The target is a GrpB family protein from saccharomyceta.

Target sequence: MRILIEPHKREWEGQFAKVRGELQQILKGVPILSIEHVGSTSIPGLLAKPVLDIDIVATRDILASARAAMVSAGYTDIGERGVPDRYSFLQPGYDLEGFTGGEGEMGGMRRNTYVILEGSIALKNHRDLKRVLLQHDDLRDEYSEAKKRIAAREVQDGDEYCRGKNEVMLKILQRAGWIEAELDEVRKANE

Starting nanobody, numbered sequentially along the chain: QVQLQESGGGLVQPGGSLRLSCAASGRTFNTNLMGWFRQAPGKGREFVASIARRGGKTDYTDSVKGRFTISRDNAKNTMYLQMNNLKPEDTATYYCARITSPGFDFDSEYEFHWGQGTQVTVSS

Predicted starting complex, target first:
């Protein structure tokens, strides 16, 4: 497959705000901690796939309630996807074979939606990547260049795309102060 | 890249047990996230269980917790779903899946590699 990347668009902030509002209604009565815009679309000046990444931060005692609320609203629970304490969901209208087909776009802007546990290394990863990339032009440019190199060629799947970015991502986490034990966990999960 | 073949389905009475198997080809089996999904007639596929790389952490949908157990044998490139105390509402086609996972990453791309499915029917 070919990976499509774009310069940052300010409209993505508005798209996130719209989805956050919908998620707040879906999760009304579930005491989640926050709904956060993460990933490349949350970082001005970074090349990105036009796909939002969204963290619903929860505690373990409400995890089942949060997952049930998402499913009741038409999200597809795809479980913990190999990163501890990060639970992934496909947006309404986007089934397990991809698009449901037929007319129009599915459920608004494409998004990766997570219920993610407070105190998890997964949440630390998303927050620290965003923080460092907002603060450091050199790493932001280096990450964009890595994406451009990958987008210039055909990759087999999403795992290959992620592996192509690993060295820059690890450099970003090092700048964030991650210790070798934490970096090794990332390396193992991204193999 | 990865080919998946399910087996072990069949007809069983309520309260009975079945064990599903998913044979995988490909030398990265032990590094992939694997899972089971099911689809009842006229419904979409739903998540049943997943097992992390190298047979680590497991996850289950609430309706099967305590009844179903997912496991993997990386030496045999095989994933299993042990289903106990089966109920009529467990009737579905069960699919094994390799799930592409970015691991710790900022930008994800979802892809699923599906088996052909195996029928499980729970009926008295």

Every structure and outcome here is a computed prediction, with no experiment behind it.

We begin with p.Asp59Lys, in the nanobody's CDR2. Asp59 forms a salt bridge with target Arg67, hydrogen-bonds to the backbone of Glu80 and rests against Glu80 and Tyr87. Predicted affinity falls sharply. The complex can no longer be modelled reliably, so lysine's contacts are unknown, but a positive charge facing Arg67 is a likely cause.

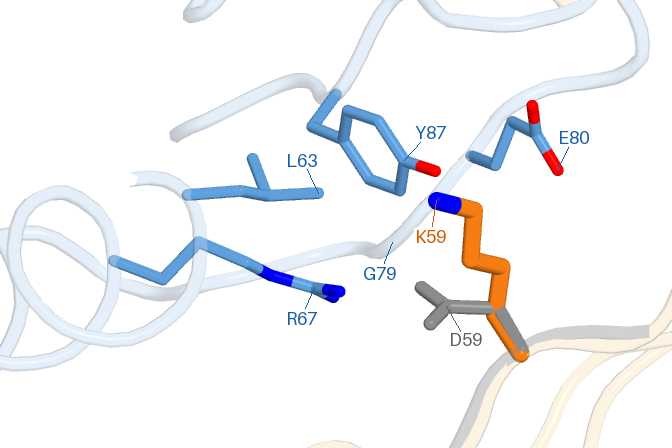
p.Asp59Lys is overlaid on the earlier pose near Arg67, Glu80 and Tyr87, with the old side chain gray, the new one orange and target residues blue. In every panel, a dashed line is a polar contact in that particular model; a bond that most other predictions lack is treated as absent in the text.

Back on the starting design, p.Lys57Phe replaces a CDR2 lysine that lies against target Glu80 and pairs with its charge. The mutation is predicted to be neutral. Phenylalanine only grazes target Pro84, so the lost salt bridge appears dispensable.

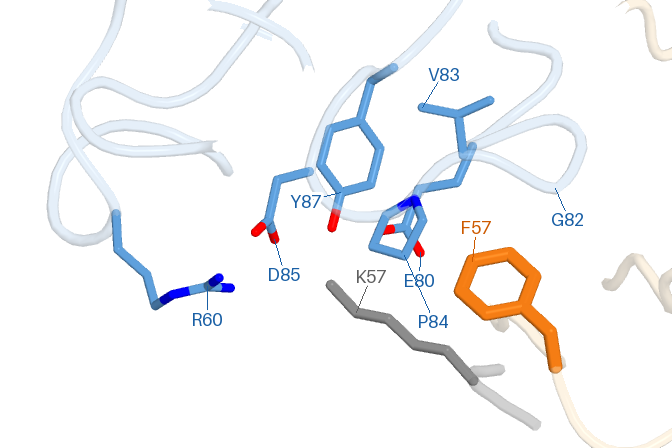
p.Lys57Phe is shown with target Glu80, Pro84 and Asp85.

In CDR3, p.Asp105Thr removes an aspartate that touches target Cys162 and forms a salt bridge with Lys165. Predicted binding is essentially unchanged. Threonine keeps the Cys162 contact, and its backbone hydrogen-bonds to target Asn125 and His126, perhaps compensating for the charge pair.

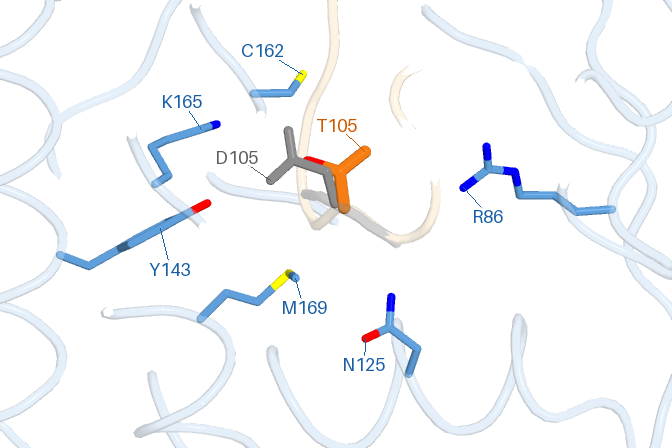
p.Asp105Thr is shown with target Asn125, Cys162 and Lys165.

Next is p.Ser50Gly, at a CDR2 serine that hydrogen-bonds to the backbone of target Glu80. The modelled interaction holds steady. Glycine just brushes target Arg81, which suggests the serine's bond contributes little.

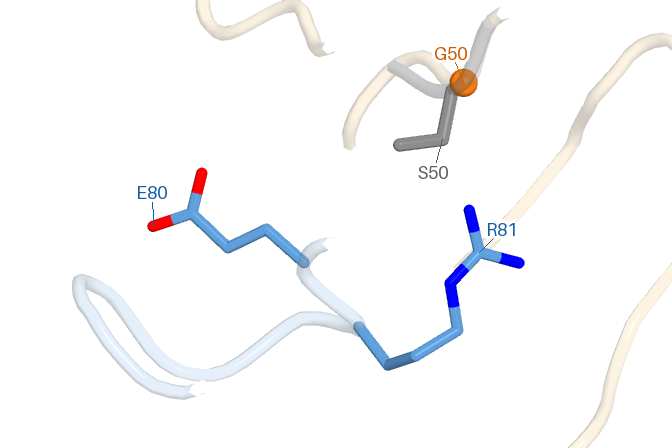
p.Ser50Gly is shown with target Glu80 and Arg81.

With p.Phe112His, we change a CDR3 ring that sits against target Ile78 and Leu90. Predicted affinity stays about level. Histidine retains only Leu90, while binder Asp107 gains contacts and binder Phe47 loses some, so the changes may cancel.

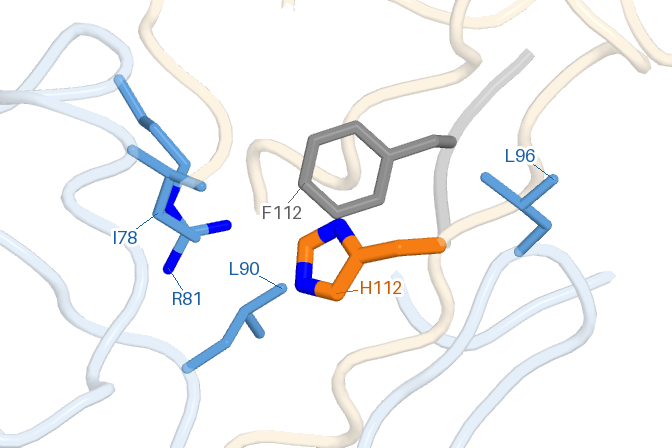
p.Phe112His is shown with target Ile78, Leu90 and Leu96.

The mutation p.Asp59Gly strips away the side chain that engages target Arg67, Glu80 and Tyr87. Predicted binding is reduced. Glycine makes no lasting contact with the target. Taken with the lysine result, this suggests that aspartate contributes in its own right: losing it is costly, and reversing its charge costs more.

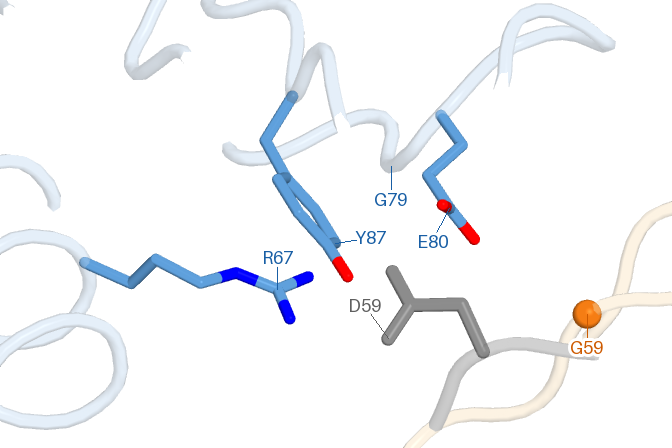
p.Asp59Gly is shown with target Arg67, Glu80 and Tyr87.

Now p.Phe104Tyr adds a hydroxyl to a CDR3 ring nestled among target Val83, Ile121, Ala122, Asn125, Val186 and Ala189, at a residue whose backbone hydrogen-bonds to Asn190. The predicted effect is neutral. Tyrosine reproduces these contacts, so the largely hydrophobic pocket seems to accept either ring.

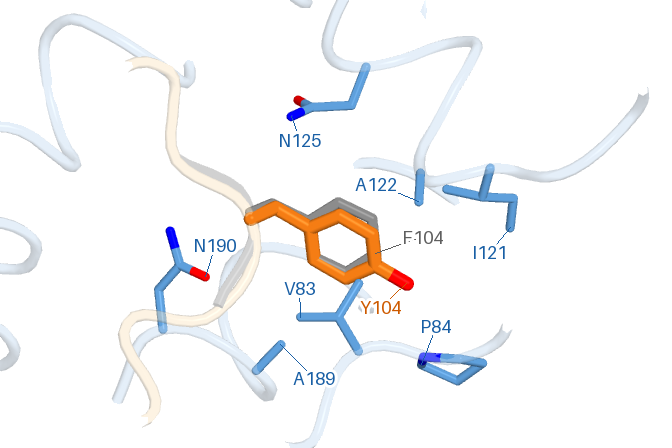
p.Phe104Tyr is shown with target Val83, Ile121, Ala122, Asn125 and Ala189.

In p.Phe112Leu, an aliphatic side chain replaces the ring beside target Ile78 and Leu90. Predicted binding is about the same. Leucine touches target Leu96 instead, and binder Asp107 gains contacts as Phe47 loses them. As with histidine, the position appears tolerant.

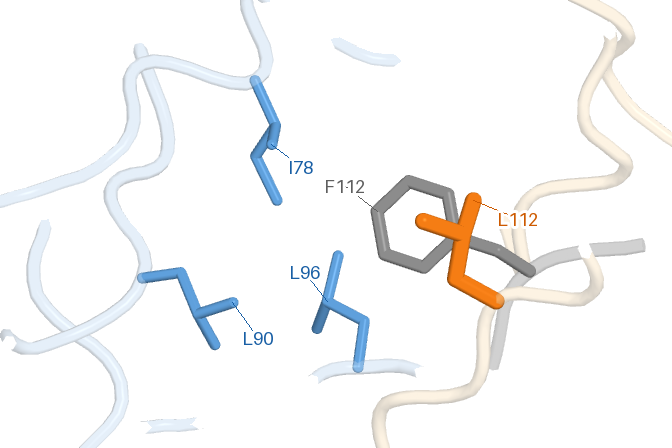
p.Phe112Leu is shown with target Ile78, Leu90 and Leu96.

Then comes p.Gly103Trp, at a CDR3 glycine whose backbone hydrogen-bonds to target Arg86. The modelled interaction gets weaker. Tryptophan reaches target Val83, Ala189 and Asn190 and makes a backbone bond to Asn190, but the Arg86 bond disappears. The loop may need glycine's small size or flexibility here.

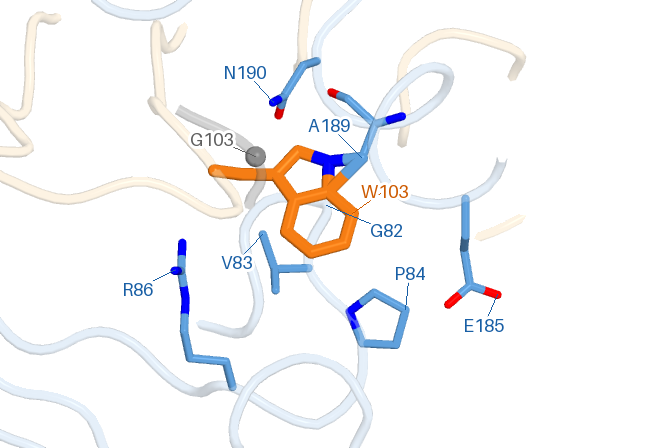
p.Gly103Trp is shown with target Val83, Arg86, Ala189 and Asn190.

Further along CDR3, p.Tyr110Val shrinks a residue that contacts target Ile78, Arg81, Leu90 and Asn112. Predicted affinity rises, and this becomes the best design so far. Valine gives up Asn112 but keeps the others, and binder Phe106 shifts from target Ser40 toward His126. A compact hydrophobic group may fit this patch more comfortably and let the loop settle.

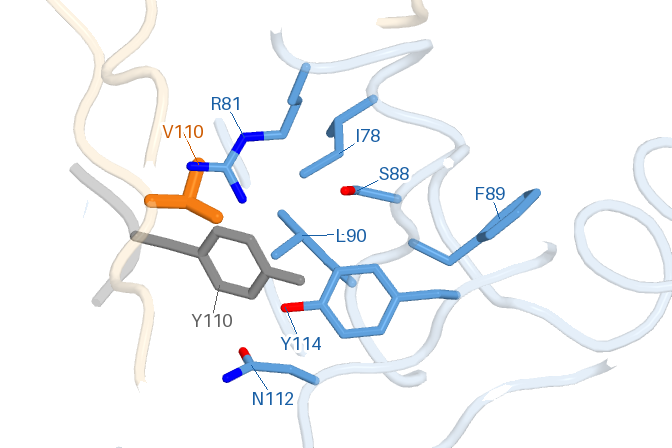
p.Tyr110Val is shown with target Ile78, Arg81, Leu90 and Asn112.

On that background, p.Thr100Ser removes a methyl group from a CDR3 residue whose backbone now hydrogen-bonds to target Arg81. The mutation is predicted to be beneficial, and we carry it forward. Serine keeps that bond and adds one through its hydroxyl, while the backbone of binder Phe104 gains a bond to target Arg86. Without the methyl, the hydroxyl is probably freer to face Arg81.

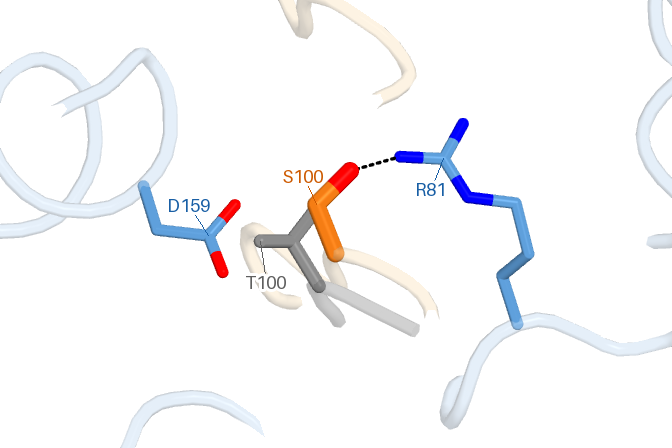
p.Thr100Ser is shown with target Arg81 and Asp159.

In CDR2, p.Lys57Arg exchanges one positive residue for another. The lysine currently touches target Glu80 and Pro84, forming a salt bridge with Glu80. The modelled interaction gets stronger, so Arg57 joins Ser100 and Val110 in the best design so far. Arginine stays against Pro84 and pairs with both Glu80 and Asp85 on the target. Its broad guanidinium group likely spans the acids well enough to outweigh the nearby positive charge of target Arg60.

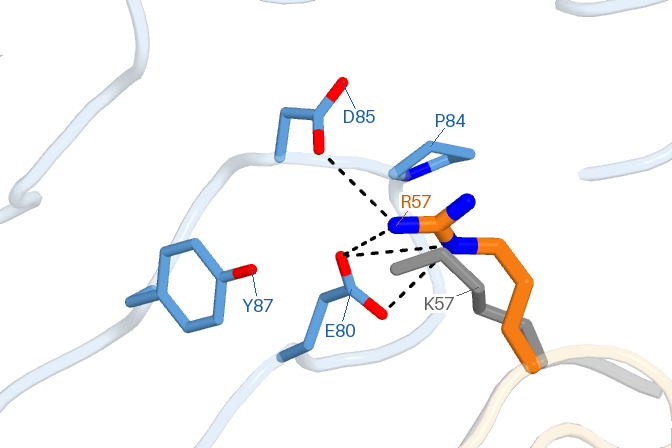
p.Lys57Arg is shown with target Glu80, Pro84 and Asp85.

The mutation p.Asp105Ile puts a hydrophobic residue where aspartate now pairs with target Lys165, touches Met169 and makes a backbone bond to Arg86. Predicted affinity is effectively unchanged, and we keep aspartate. Isoleucine lies against target Cys162, Lys165, Met169 and Asn190. As threonine also suggested, other contacts can apparently stand in for the salt bridge.

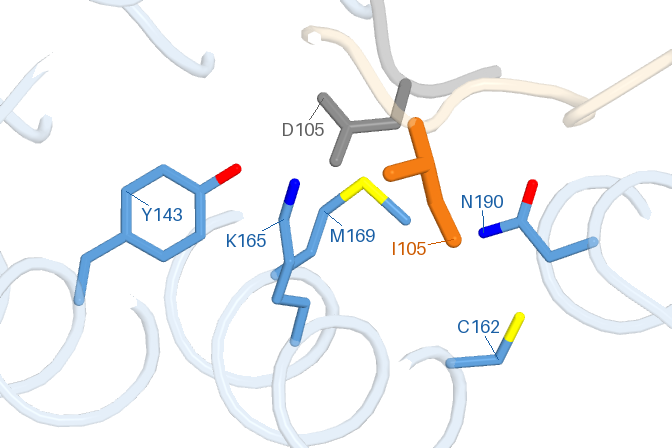
p.Asp105Ile is shown with target Cys162, Lys165, Met169 and Asn190.

With p.Arg57Glu, we reverse the charge that pairs with target Glu80 and Asp85, beside Pro84 and Arg60. This is predicted to be strongly deleterious. Glutamate retains only the Pro84 contact. Since uncharged phenylalanine could replace lysine here, repulsion from the target's acids probably adds to the cost of losing arginine's salt bridges.

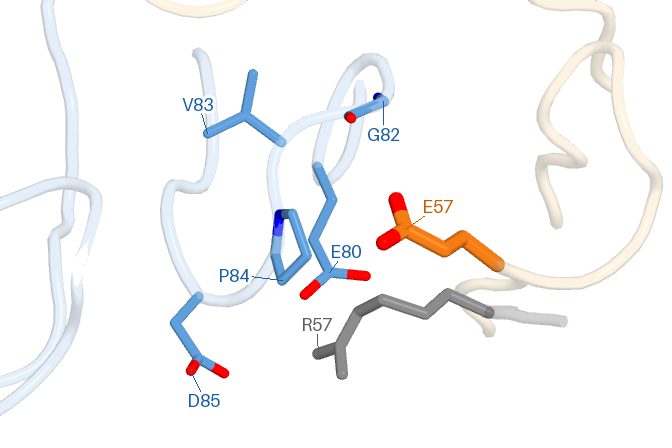
p.Arg57Glu is shown with target Glu80, Pro84 and Asp85.

Returning to the best design so far, p.Pro102Arg replaces a CDR3 proline that rests on target Cys162. Predicted binding shows no real change. Arginine touches Cys162 and Gly158 but approaches the positive charge of target Arg81, which may offset the added contact.

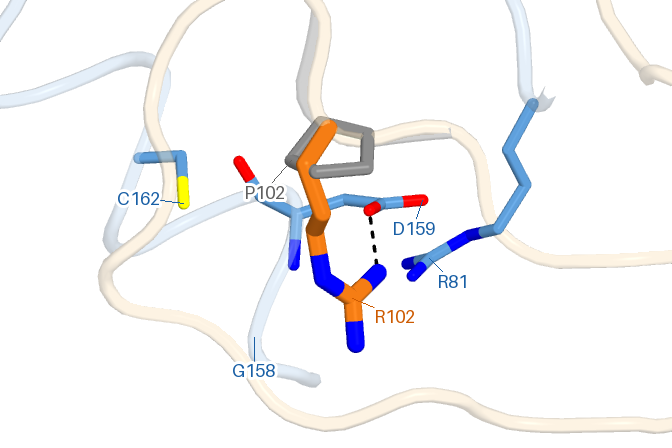
p.Pro102Arg is shown with target Arg81, Gly158 and Cys162.

In CDR2, p.Arg53Leu removes a side chain that hydrogen-bonds to the backbone of target Ala189 and Glu191. The modelled interaction is about as strong as before. Leucine finds no consistent partner, so these bonds at the target's possibly mobile C-terminus seem to matter little.

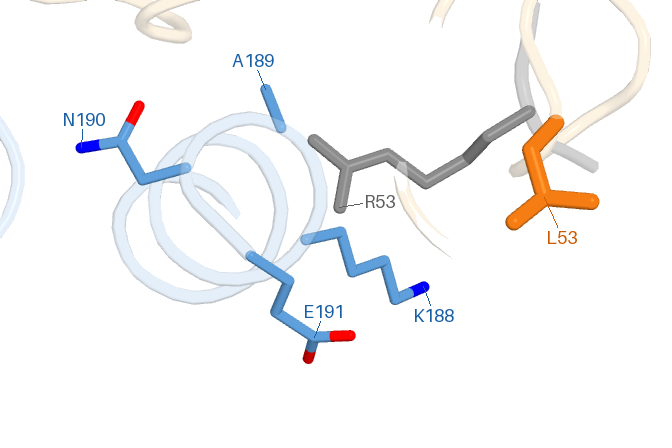
p.Arg53Leu is shown with target Ala189 and Glu191.

We revisit p.Phe104Tyr on the current background, where phenylalanine sits among target Val83, Ile121, Asn125, Val186 and Ala189, with backbone bonds to Arg86 and Asn190. Again the prediction is neutral, and phenylalanine stays. Tyrosine adds contact with target Ala122 and a hydrogen bond to Glu185 but loses the Arg86 bond, plausibly an even trade.

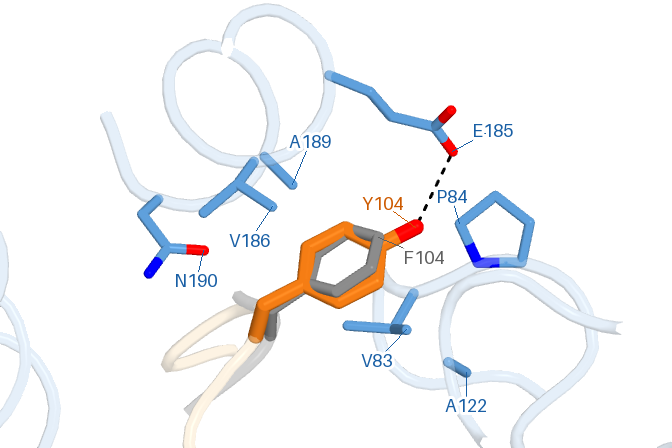
p.Phe104Tyr is shown with target Val83, Ala122, Glu185, Val186 and Ala189.

The mutation p.Phe106Trp enlarges a CDR3 ring lying against target Gly39, Asp53, Tyr114 and His126. Predicted affinity falls. Tryptophan reaches further, to target Val38, Ile43, Leu129, Lys130 and Leu133, and its backbone hydrogen-bonds to Tyr114. These added contacts do not explain the decline, though the larger ring may strain the loop's fit.

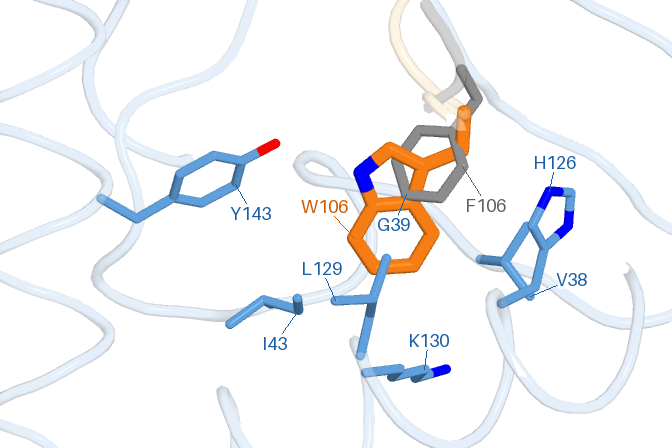
p.Phe106Trp is shown with target Gly39, Ile43, His126, Leu129 and Lys130.

The best design overall combines p.Lys57Arg, p.Thr100Ser and p.Tyr110Val. Its predicted binding is greatly improved over the start, and its interface is modelled with confidence.

Final sequence: QVQLQESGGGLVQPGGSLRLSCAASGRTFNTNLMGWFRQAPGKGREFVASIARRGGRTDYTDSVKGRFTISRDNAKNTMYLQMNNLKPEDTATYYCARISSPGFDFDSEVEFHWGQGTQVTVSS

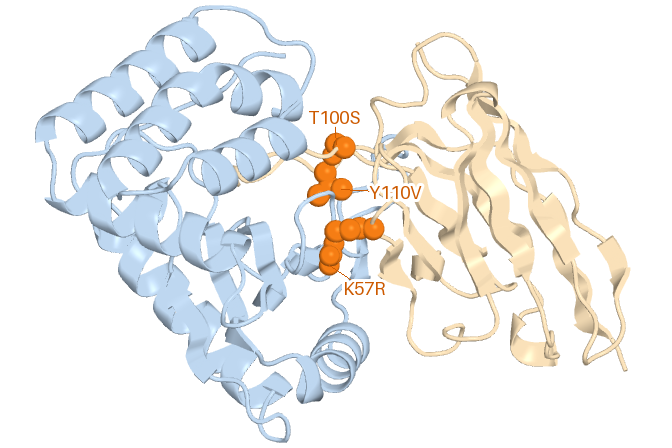
The final complex has the target in pale blue, the binder in pale orange and the side chains that differ from the start as orange spheres.

So what does this target want? In CDR2, the predictions favor complementary charges: aspartate at binder position 59, facing target Arg67, and arginine at 57, spanning target Glu80 and Asp85.

In CDR3, they favor modest side chains around target Arg81, with serine at binder position 100 to hydrogen-bond to it and valine at 110 against it, Ile78 and Leu90. They also favor glycine at 103, phenylalanine or tyrosine at 104 in the pocket by target Val83 and Ile121, and phenylalanine at 106. Binder framework residues Phe37, Phe47 and Trp114 cover the target surface around Ile78 and Leu96, though their importance is untested. Binder positions 50, 53, 102, 105 and 112 tolerate the substitutions tried.

The predictions argue against reversing the charge at 57 or 59, removing the side chain at 59, or placing tryptophan at 103 or 106. They favor matched charge and a close fit over added bulk.